Biochemist: A tryptophan, the first of an adjacent pair in a helix, stands out at this site on a DUF3307 domain-containing protein from Actinomycetes.

The target sequence is: MTGAAVFAAVLGTYLVAHQVGDYWVQTDHQAQTKGRPGWSGRWACTKHVATYTLTLALCLATVDWWLGMPVQPAWAAAGLTVSAVTHYWADRRATLAWLADLLGSGGFYRAGTGLATGAAHLDQSWHWLWLGIAALITTGP

The starting nanobody is: QLQLVESGGGLVQAGGSMRLSCAASRNIFGYKLGWHRQAPGKQRELVAKIAPRVITYADSVKGRFTISRDNTKNTVYLQMNSLKVEDTAVYYCAATLFFGLPSYWGQGTQVTVSS

Computed backbone of the complex, before any changes:
């Protein structure tokens, strides 16, 4: 299996697992609490990132098994760790808002209402970016 | 623990054929199975691997070697055709589950190809 094909399979796996982890596994309480200051926010965010990362790991293990991919455990652990850290960072919300302000997108971040917000778009695009980087890391050498 | 025992090795003339067998002590369903070889003075290299969906061969053996499995007999095979002197090595059977873990190895069988 070529390096490009392995990367594509890992990336596709992570993107599918991301949808499951963020939209099906994450509870309403986690989604509403994870960005709040204090230990209730930190704990909710930690629980979400843990179940999200487990979802990524289980999907990756299944696809690795099914296709006989040359994914090494150390590189998989490194990629999943990068995903977990960057996911936690953005889901604390003040962090992502600060970055949007720094980069000149603060107005977009605050635009919209309900489910159609700039904050949601920047949040999801951030997670996709780091899943791409995690897939590069996971496929290693 | 899964135990693997290779058989079928020996001496063969270049251009000849040989079939290696690897008998497993337990059901091999669900395992990724493979053959590796180690020539004198060289590192062990992958020869062939069979996963549920995909079979992989080393470039040096493509078109000459065929890996297969028989889950009812808990056995994996390596059919080696058009053998070359450079195929001379100890051949090892291997079984793995996820990310190469856990990994189980046989004791190896010698294959010698004479010119």
């Amino acid at each position: 299996m070529t390096g490009a094909a392995v990367f594509a399979a890992v990336l596709g796996t992570y993107l599918v697992a991301h949808q499951v982890g963020d939209y099906w596994v994450q509870t309403d309480h986690q989604a509403q609490t994870k960005g709040r200051p204090g230990w209730s926010g930190r704990w909710a965010c930690t629980k979400h990132v843990a179940t999200y990362t487990l979802t990524l790991a289980l999907c990756l293990a299944t696809v690795d098994w099914w296709l006989g991919m040359p994914v090494q455990p150390a590189w998989a652990a490194a990629g999943l760790t990068v995903s977990a850290v960057t996911h936690y960072w953005a889901d604390r919300r003040a962090t992502l808002a600060w970055l949007a302000d720094l980069l000149g997108s603060g107005g977009f971040y605050r635009a919209g209402t309900g489910l159609a917000t700039g904050a949601a778009h920047l949040d999801q695009s951030w997670h996709w970016l780091w899943l791409g980087i995690a897939a590069l890391i996971t496929t290693g050498p | 623990q899964l135990q693997l025992v290779e058989s079928g090795g020996g001496l063969v003339q270049a251009g000849g054929s040989m079939r290696l067998s690897c008998a497993a002590s337990r059901n091999i369903f669900g395992y990724k199975l493979g053959w590796h070889r180690q020539a004198p003075g060289k590192q062990r290299e992958l020869v062939a691997k069979i996963a549920p969906r995909v079979i992989t061969y080393a470039d040096s053996v493509k078109g000459r070697f065929t890996i297969s499995r028989d889950n009812t007999k808990n056995t994996v095979y390596l059919q080696m055709n058009s053998l070359k002197v450079e195929d001379t090595a100890v051949y090892y059977c291997a079984a793995t589950l996820f990310f190469g873990l856990p990994s189980y190895w046989g004791q190896g069988t010698q294959v010698t190809v004479s010119s």

How do they meet?

Structural biologist: That tryptophan is Trp65, numbering each chain sequentially rather than by an antibody scheme. The binder's CDR1 touches it and target Asp64, CDR2 follows target Trp65 through Gly68, and CDR3 covers a largely nonpolar patch including target Leu60, Ala61, Val71 and Pro73. All structures and binding outcomes here are computational predictions, not measurements.

Biochemist: The first round gives the binder alanine in place of Arg53. What happens?

Structural biologist: It is predicted to strengthen binding greatly, and this becomes the working design. Arginine lies against target Trp66 and Leu67. Alanine gives up Leu67 but keeps both the Trp66 packing and a backbone-to-backbone hydrogen bond with it. That bond needs no long side chain, so a flexible, charged one may be a burden beside these nonpolar residues.

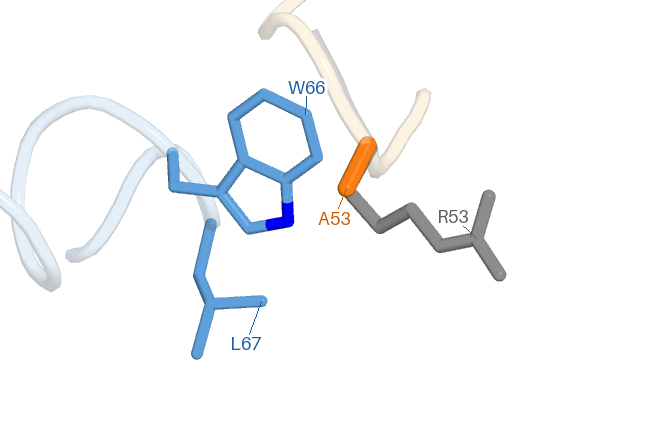
Alanine (orange) in place of Arg53 (gray), with target Trp66 and Leu67 (blue). Here and below, any dashes link polar atoms that lie close in one sampled model; a bond that most other predictions lack is treated as absent in the text.

Biochemist: What about valine in place of Pro52?

Structural biologist: The predicted effect is negative, so proline stays. Both residues rest against the target's two tryptophans, but binder Lys32 loses its packing against target Trp65, as does binder Lys49 against target Gly68. Proline restricts the backbone, which may help position the surrounding residues.

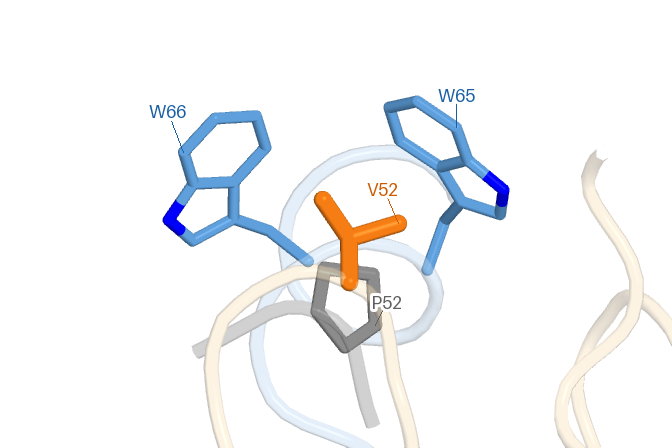
Valine in place of Pro52, with target Trp65 and Trp66.

Biochemist: And tryptophan in place of Pro52, together with phenylalanine in place of Ala53?

Structural biologist: The pair is predicted to impair binding severely and is dropped. Proline and alanine fit against the target's tryptophans, whereas the variant has no reliable bound arrangement. Two large rings might crowd this spot, but neither mutation can be blamed individually.

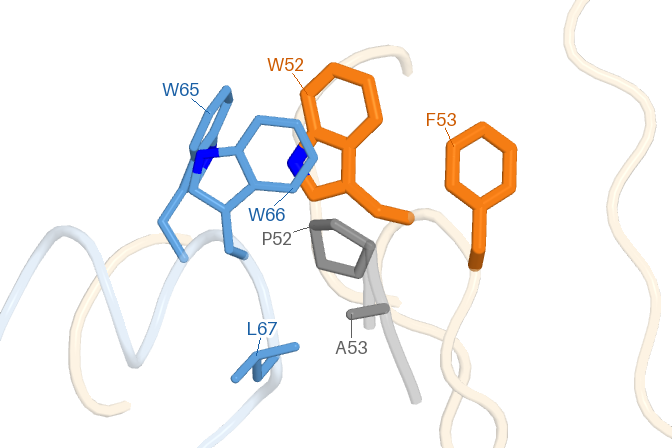
Tryptophan in place of Pro52 and phenylalanine in place of Ala53, with target Trp65, Trp66 and Leu67.

Biochemist: How about threonine in place of Val54, with alanine in place of Pro102?

Structural biologist: Together they are predicted to improve binding, and both are carried forward. Threonine, shaped like valine but bearing a hydroxyl, still touches target Leu67 and adds a hydrogen bond to its backbone. Binder position 102, in CDR3, has no consistent target contact either way.

The interface also shifts. Binder Phe29 gains contact with target Trp65, while binder Gly30 and Phe98 lose theirs. Binder Lys32 takes over from Lys49 in packing against target Gly68, and bonds to the backbone of target Met69. Threonine's new bond is a plausible contributor, but this round cannot separate the two mutations.

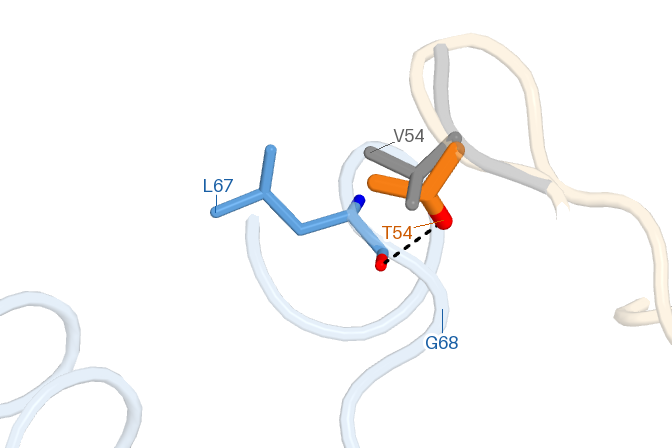
Threonine in place of Val54, with target Leu67 and Gly68.

Biochemist: What does asparagine in place of Ala51 do?

Structural biologist: It is predicted to be very harmful, so alanine remains. This CDR2 alanine only grazes target residues 65 to 68. Asparagine bonds to the backbone of target Trp65 and touches Leu67, but binder Lys32 and Lys49 lose their hydrogen bonds to the target's loop backbone. Accommodating the larger side chain seems to cost more than its contacts return.

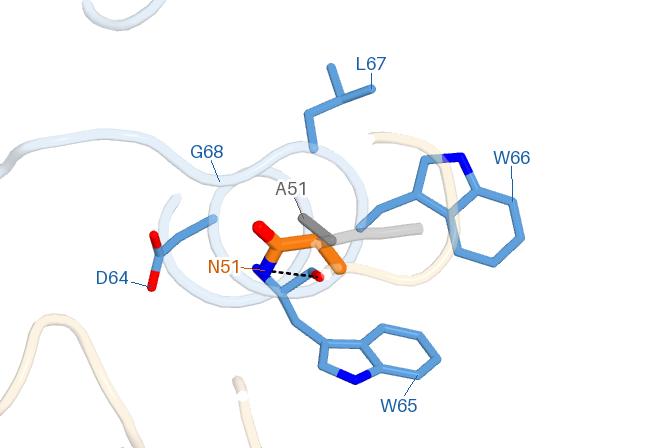
Asparagine in place of Ala51, with target Asp64 through Gly68.

Biochemist: And leucine in place of Ala53?

Structural biologist: That is predicted to weaken binding and is not kept. Leucine retains alanine's packing and backbone bond with target Trp66 and also reaches Leu67, as arginine does. Since both longer residues fare worse than alanine, size may matter here beyond charge.

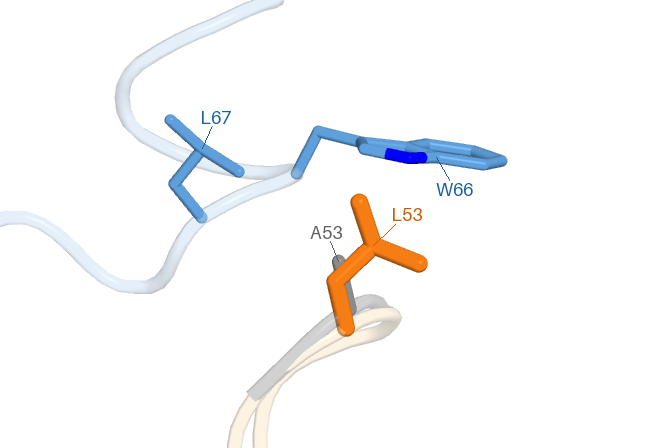
Leucine in place of Ala53, with target Trp66 and Leu67.

Biochemist: In CDR3, what comes of proline in place of Phe99?

Structural biologist: The predicted effect is strongly negative, and the working design stands. Phenylalanine touches target Leu60, Ala61, Asp64, Val71 and Ala76, and its backbone hydrogen-bonds to Asp64. The proline variant cannot be placed with confidence. Proline lacks a backbone NH and constrains the loop, so it could disrupt both the bond and the packing.

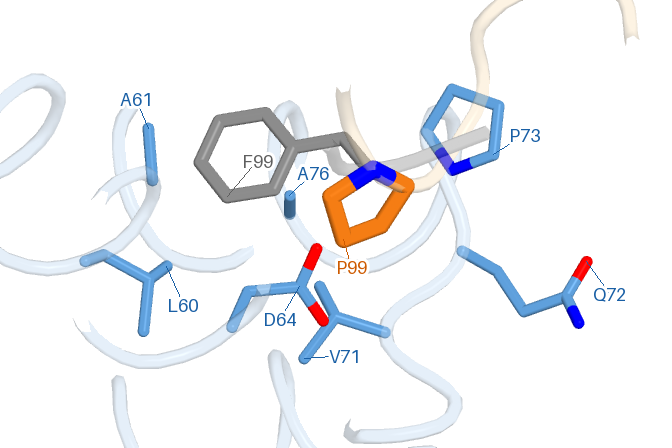
Proline in place of Phe99, laid onto the earlier design's pose, with target residues including Leu60, Asp64 and Val71.

Biochemist: What about leucine in place of Phe99?

Structural biologist: Leucine is predicted to improve binding greatly and joins the working design. It keeps the backbone bond to target Asp64 and all the packing except that with target Ala76. A smaller, branched hydrocarbon may fit this patch more comfortably than a flat ring, though the contacts alone don't explain so large a gain.

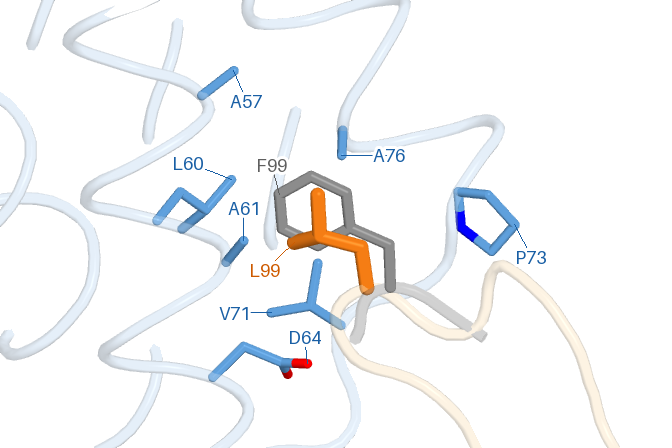
Leucine in place of Phe99, with target residues including Leu60, Ala61, Asp64, Val71 and Ala76.

Biochemist: In CDR1, how does phenylalanine in place of Tyr31 fare?

Structural biologist: It is predicted to be harmless but no real help, so tyrosine stays. Either residue hydrogen-bonds to target Trp65 through its own backbone, which suggests that tyrosine's hydroxyl contributes little.

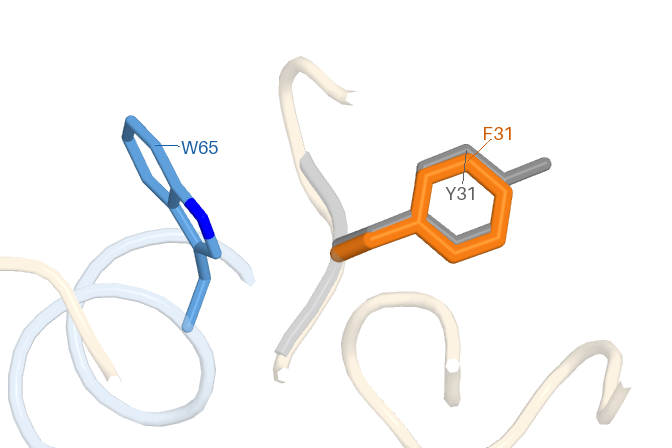
Phenylalanine in place of Tyr31, with target Trp65.

Biochemist: And isoleucine in place of Gly100?

Structural biologist: Binding is predicted to weaken sharply, so glycine is retained. Glycine brushes target Asp64, Val71 and Pro73, while isoleucine finds no lasting contact. Binder Lys32 and Phe98 pick up new contacts, but neighbouring Leu99 loses its backbone bond to target Asp64 and its packing against target Leu60. CDR3 may need glycine's flexibility or small size to seat that leucine.

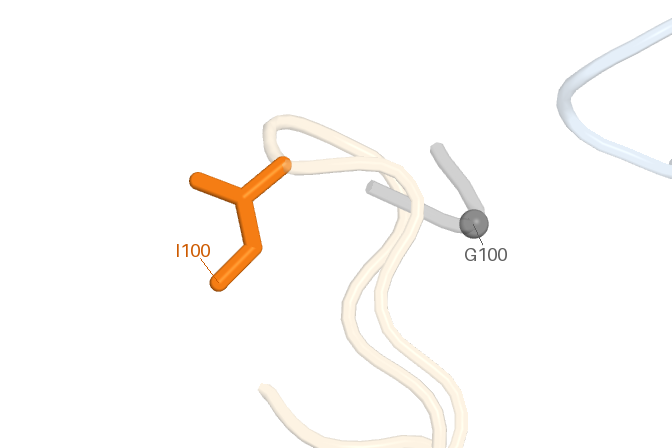
Isoleucine in place of Gly100, with the old binder laid onto the new pose and no target residue near enough to draw.

Biochemist: What happens with glycine in place of Thr54?

Structural biologist: It is predicted to impair binding, and threonine stays. Both the packing against target Leu67 and the bond to its backbone disappear, although binder Ala53 now touches that leucine. This supports a useful role for threonine's side chain, without distinguishing its hydroxyl from its bulk.

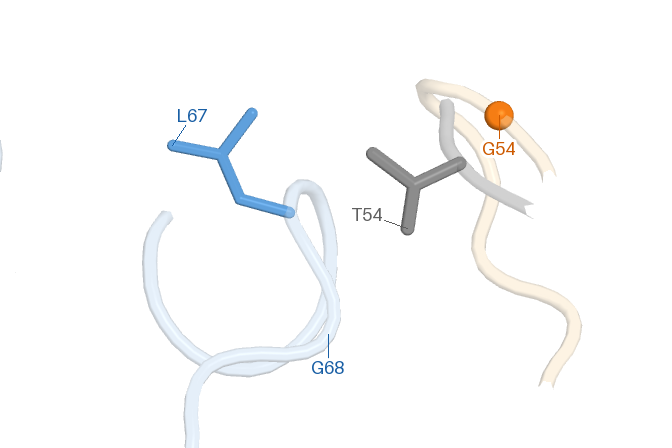
Glycine in place of Thr54, with target Leu67 and Gly68.

Biochemist: What does valine in place of Pro52 do in the current working design?

Structural biologist: Here it is predicted to be very harmful, and it is set aside. Valine keeps proline's contacts with the target's tryptophans and adds a backbone bond to Trp66. However, binder Tyr31 and Lys49 lose their bonds to target Trp65 and Gly68, respectively, and binder Lys32 comes off Trp65. Again, proline appears to support contacts beyond its own.

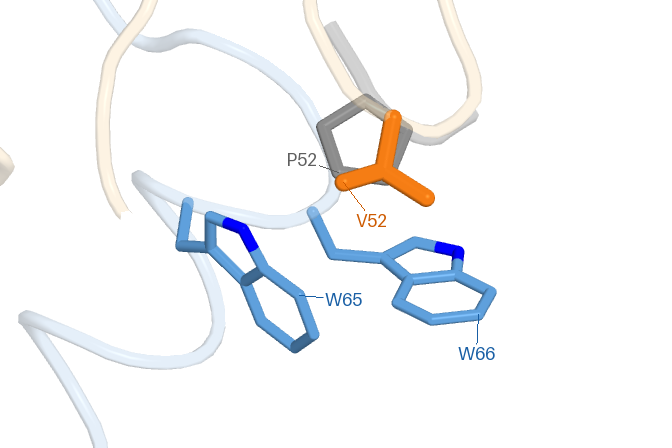
Valine in place of Pro52, with target Trp65 and Trp66.

Biochemist: How about isoleucine in place of Lys32?

Structural biologist: The predicted effect is negative, so lysine is kept. Isoleucine still touches target Trp65 and Gly68, but loses the salt bridge to Asp64 and the hydrogen bond to the Met69 backbone. A hydrocarbon can mimic lysine's stem but not its charged tip, which probably explains the difference.

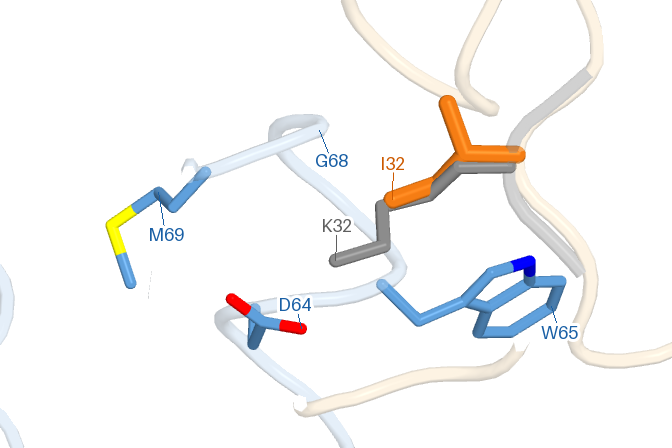
Isoleucine in place of Lys32, with target Asp64, Trp65, Gly68 and Met69.

Biochemist: And leucine in place of Ala51?

Structural biologist: That mutation is predicted to weaken binding greatly and is discarded. Like alanine, leucine only skims target residues 65 to 68. Meanwhile, binder Tyr31 loses its bond to target Trp65, and binder Lys32 loses its contacts with target Gly68 and Met69. As with asparagine, extra bulk seems to disturb the surroundings.

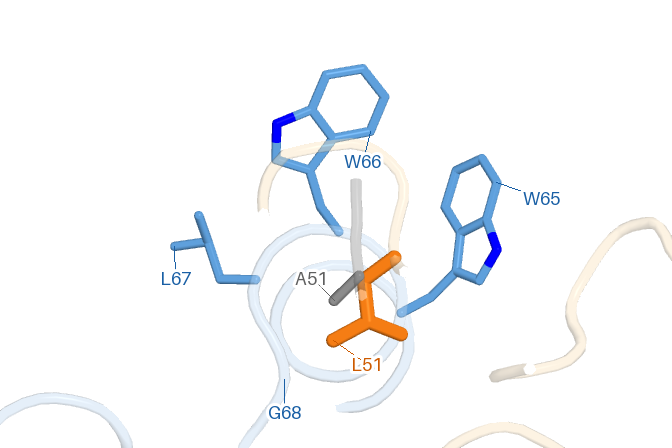
Leucine in place of Ala51, with target Trp65 through Gly68.

Biochemist: What about serine in place of Ala51?

Structural biologist: Predicted binding is essentially unchanged, and alanine stays. Serine turns alanine's light touch into hydrogen bonds to the backbone of target Trp66 and Gly68, while binder Thr54 stops packing against target Leu67. Small size appears to count for more here than added bonds.

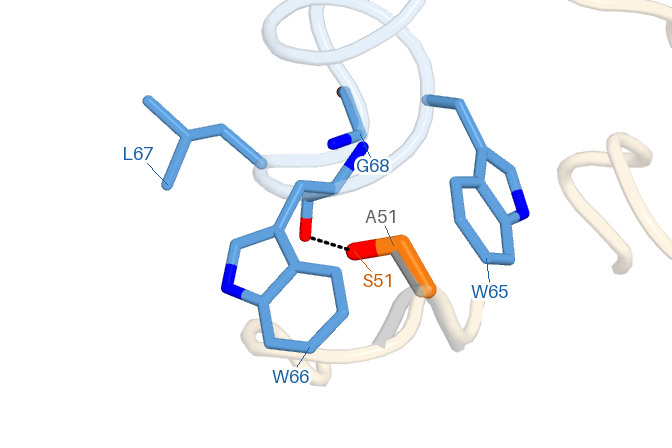
Serine in place of Ala51, with target Trp65 through Gly68.

Biochemist: And histidine in place of Leu99?

Structural biologist: It is predicted to impair binding severely, so leucine remains. Leucine sits against target Leu60, Ala61, Asp64 and Val71, but the histidine variant's placement is too uncertain to assign contacts. A polar ring may be a poor match for this mostly greasy patch.

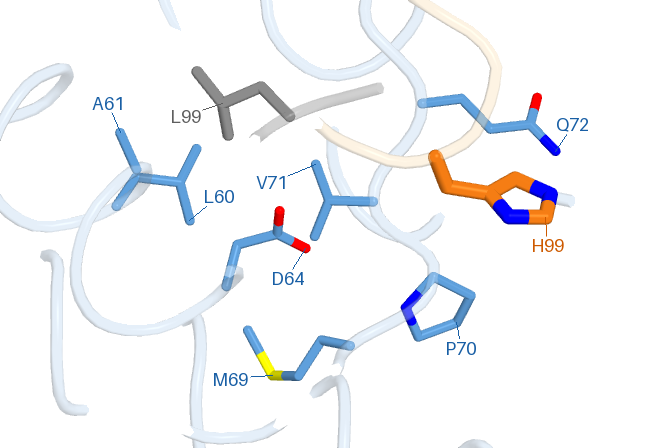
Histidine in place of Leu99, laid onto the earlier design's pose, with target residues including Leu60, Ala61, Asp64 and Val71.

Biochemist: Which design comes out best overall?

Structural biologist: The one with alanine in place of Arg53, threonine in place of Val54, leucine in place of Phe99 and alanine in place of Pro102. It is predicted to bind far better than the starting nanobody, and its interface is modelled with confidence.

Its sequence is: QLQLVESGGGLVQAGGSMRLSCAASRNIFGYKLGWHRQAPGKQRELVAKIAPATITYADSVKGRFTISRDNTKNTVYLQMNSLKVEDTAVYYCAATLFLGLASYWGQGTQVTVSS

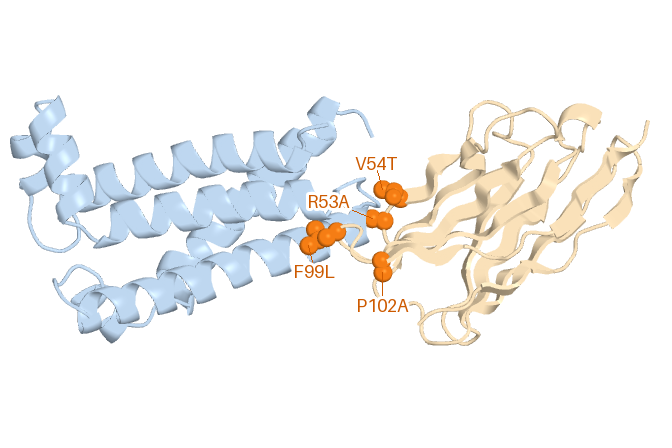
The whole final complex, with the target pale blue, the binder pale orange and side chains that differ from the start as orange spheres.

Biochemist: So what does this target want from a binder?

Structural biologist: In CDR3, the predictions favor a medium-sized nonpolar side chain at position 99, with leucine covering target Leu60, Ala61 and Val71 while its backbone bonds to Asp64. Beside it, binder Phe98 touches target Ala61, and glycine suits binder position 100.

In CDR1, they favor a positive charge at position 32, where lysine pairs with target Asp64 and bonds to the Met69 backbone. Binder Phe29 and the backbone of position 31, whether tyrosine or phenylalanine, engage target Trp65.

In CDR2, they favor compact residues along the target's tryptophans and exposed backbone: alanine or serine at 51, proline at 52, alanine at 53 and threonine at 54, with binder Lys49 bonding to target Gly68.

The predictions argue against bulk at binder positions 51, 53 and 100, replacing Pro52, removing the charge at 32 or the side chain at 54, and proline or histidine at 99. An added contact is a poor bargain here when it comes at the expense of the existing hydrogen bonds.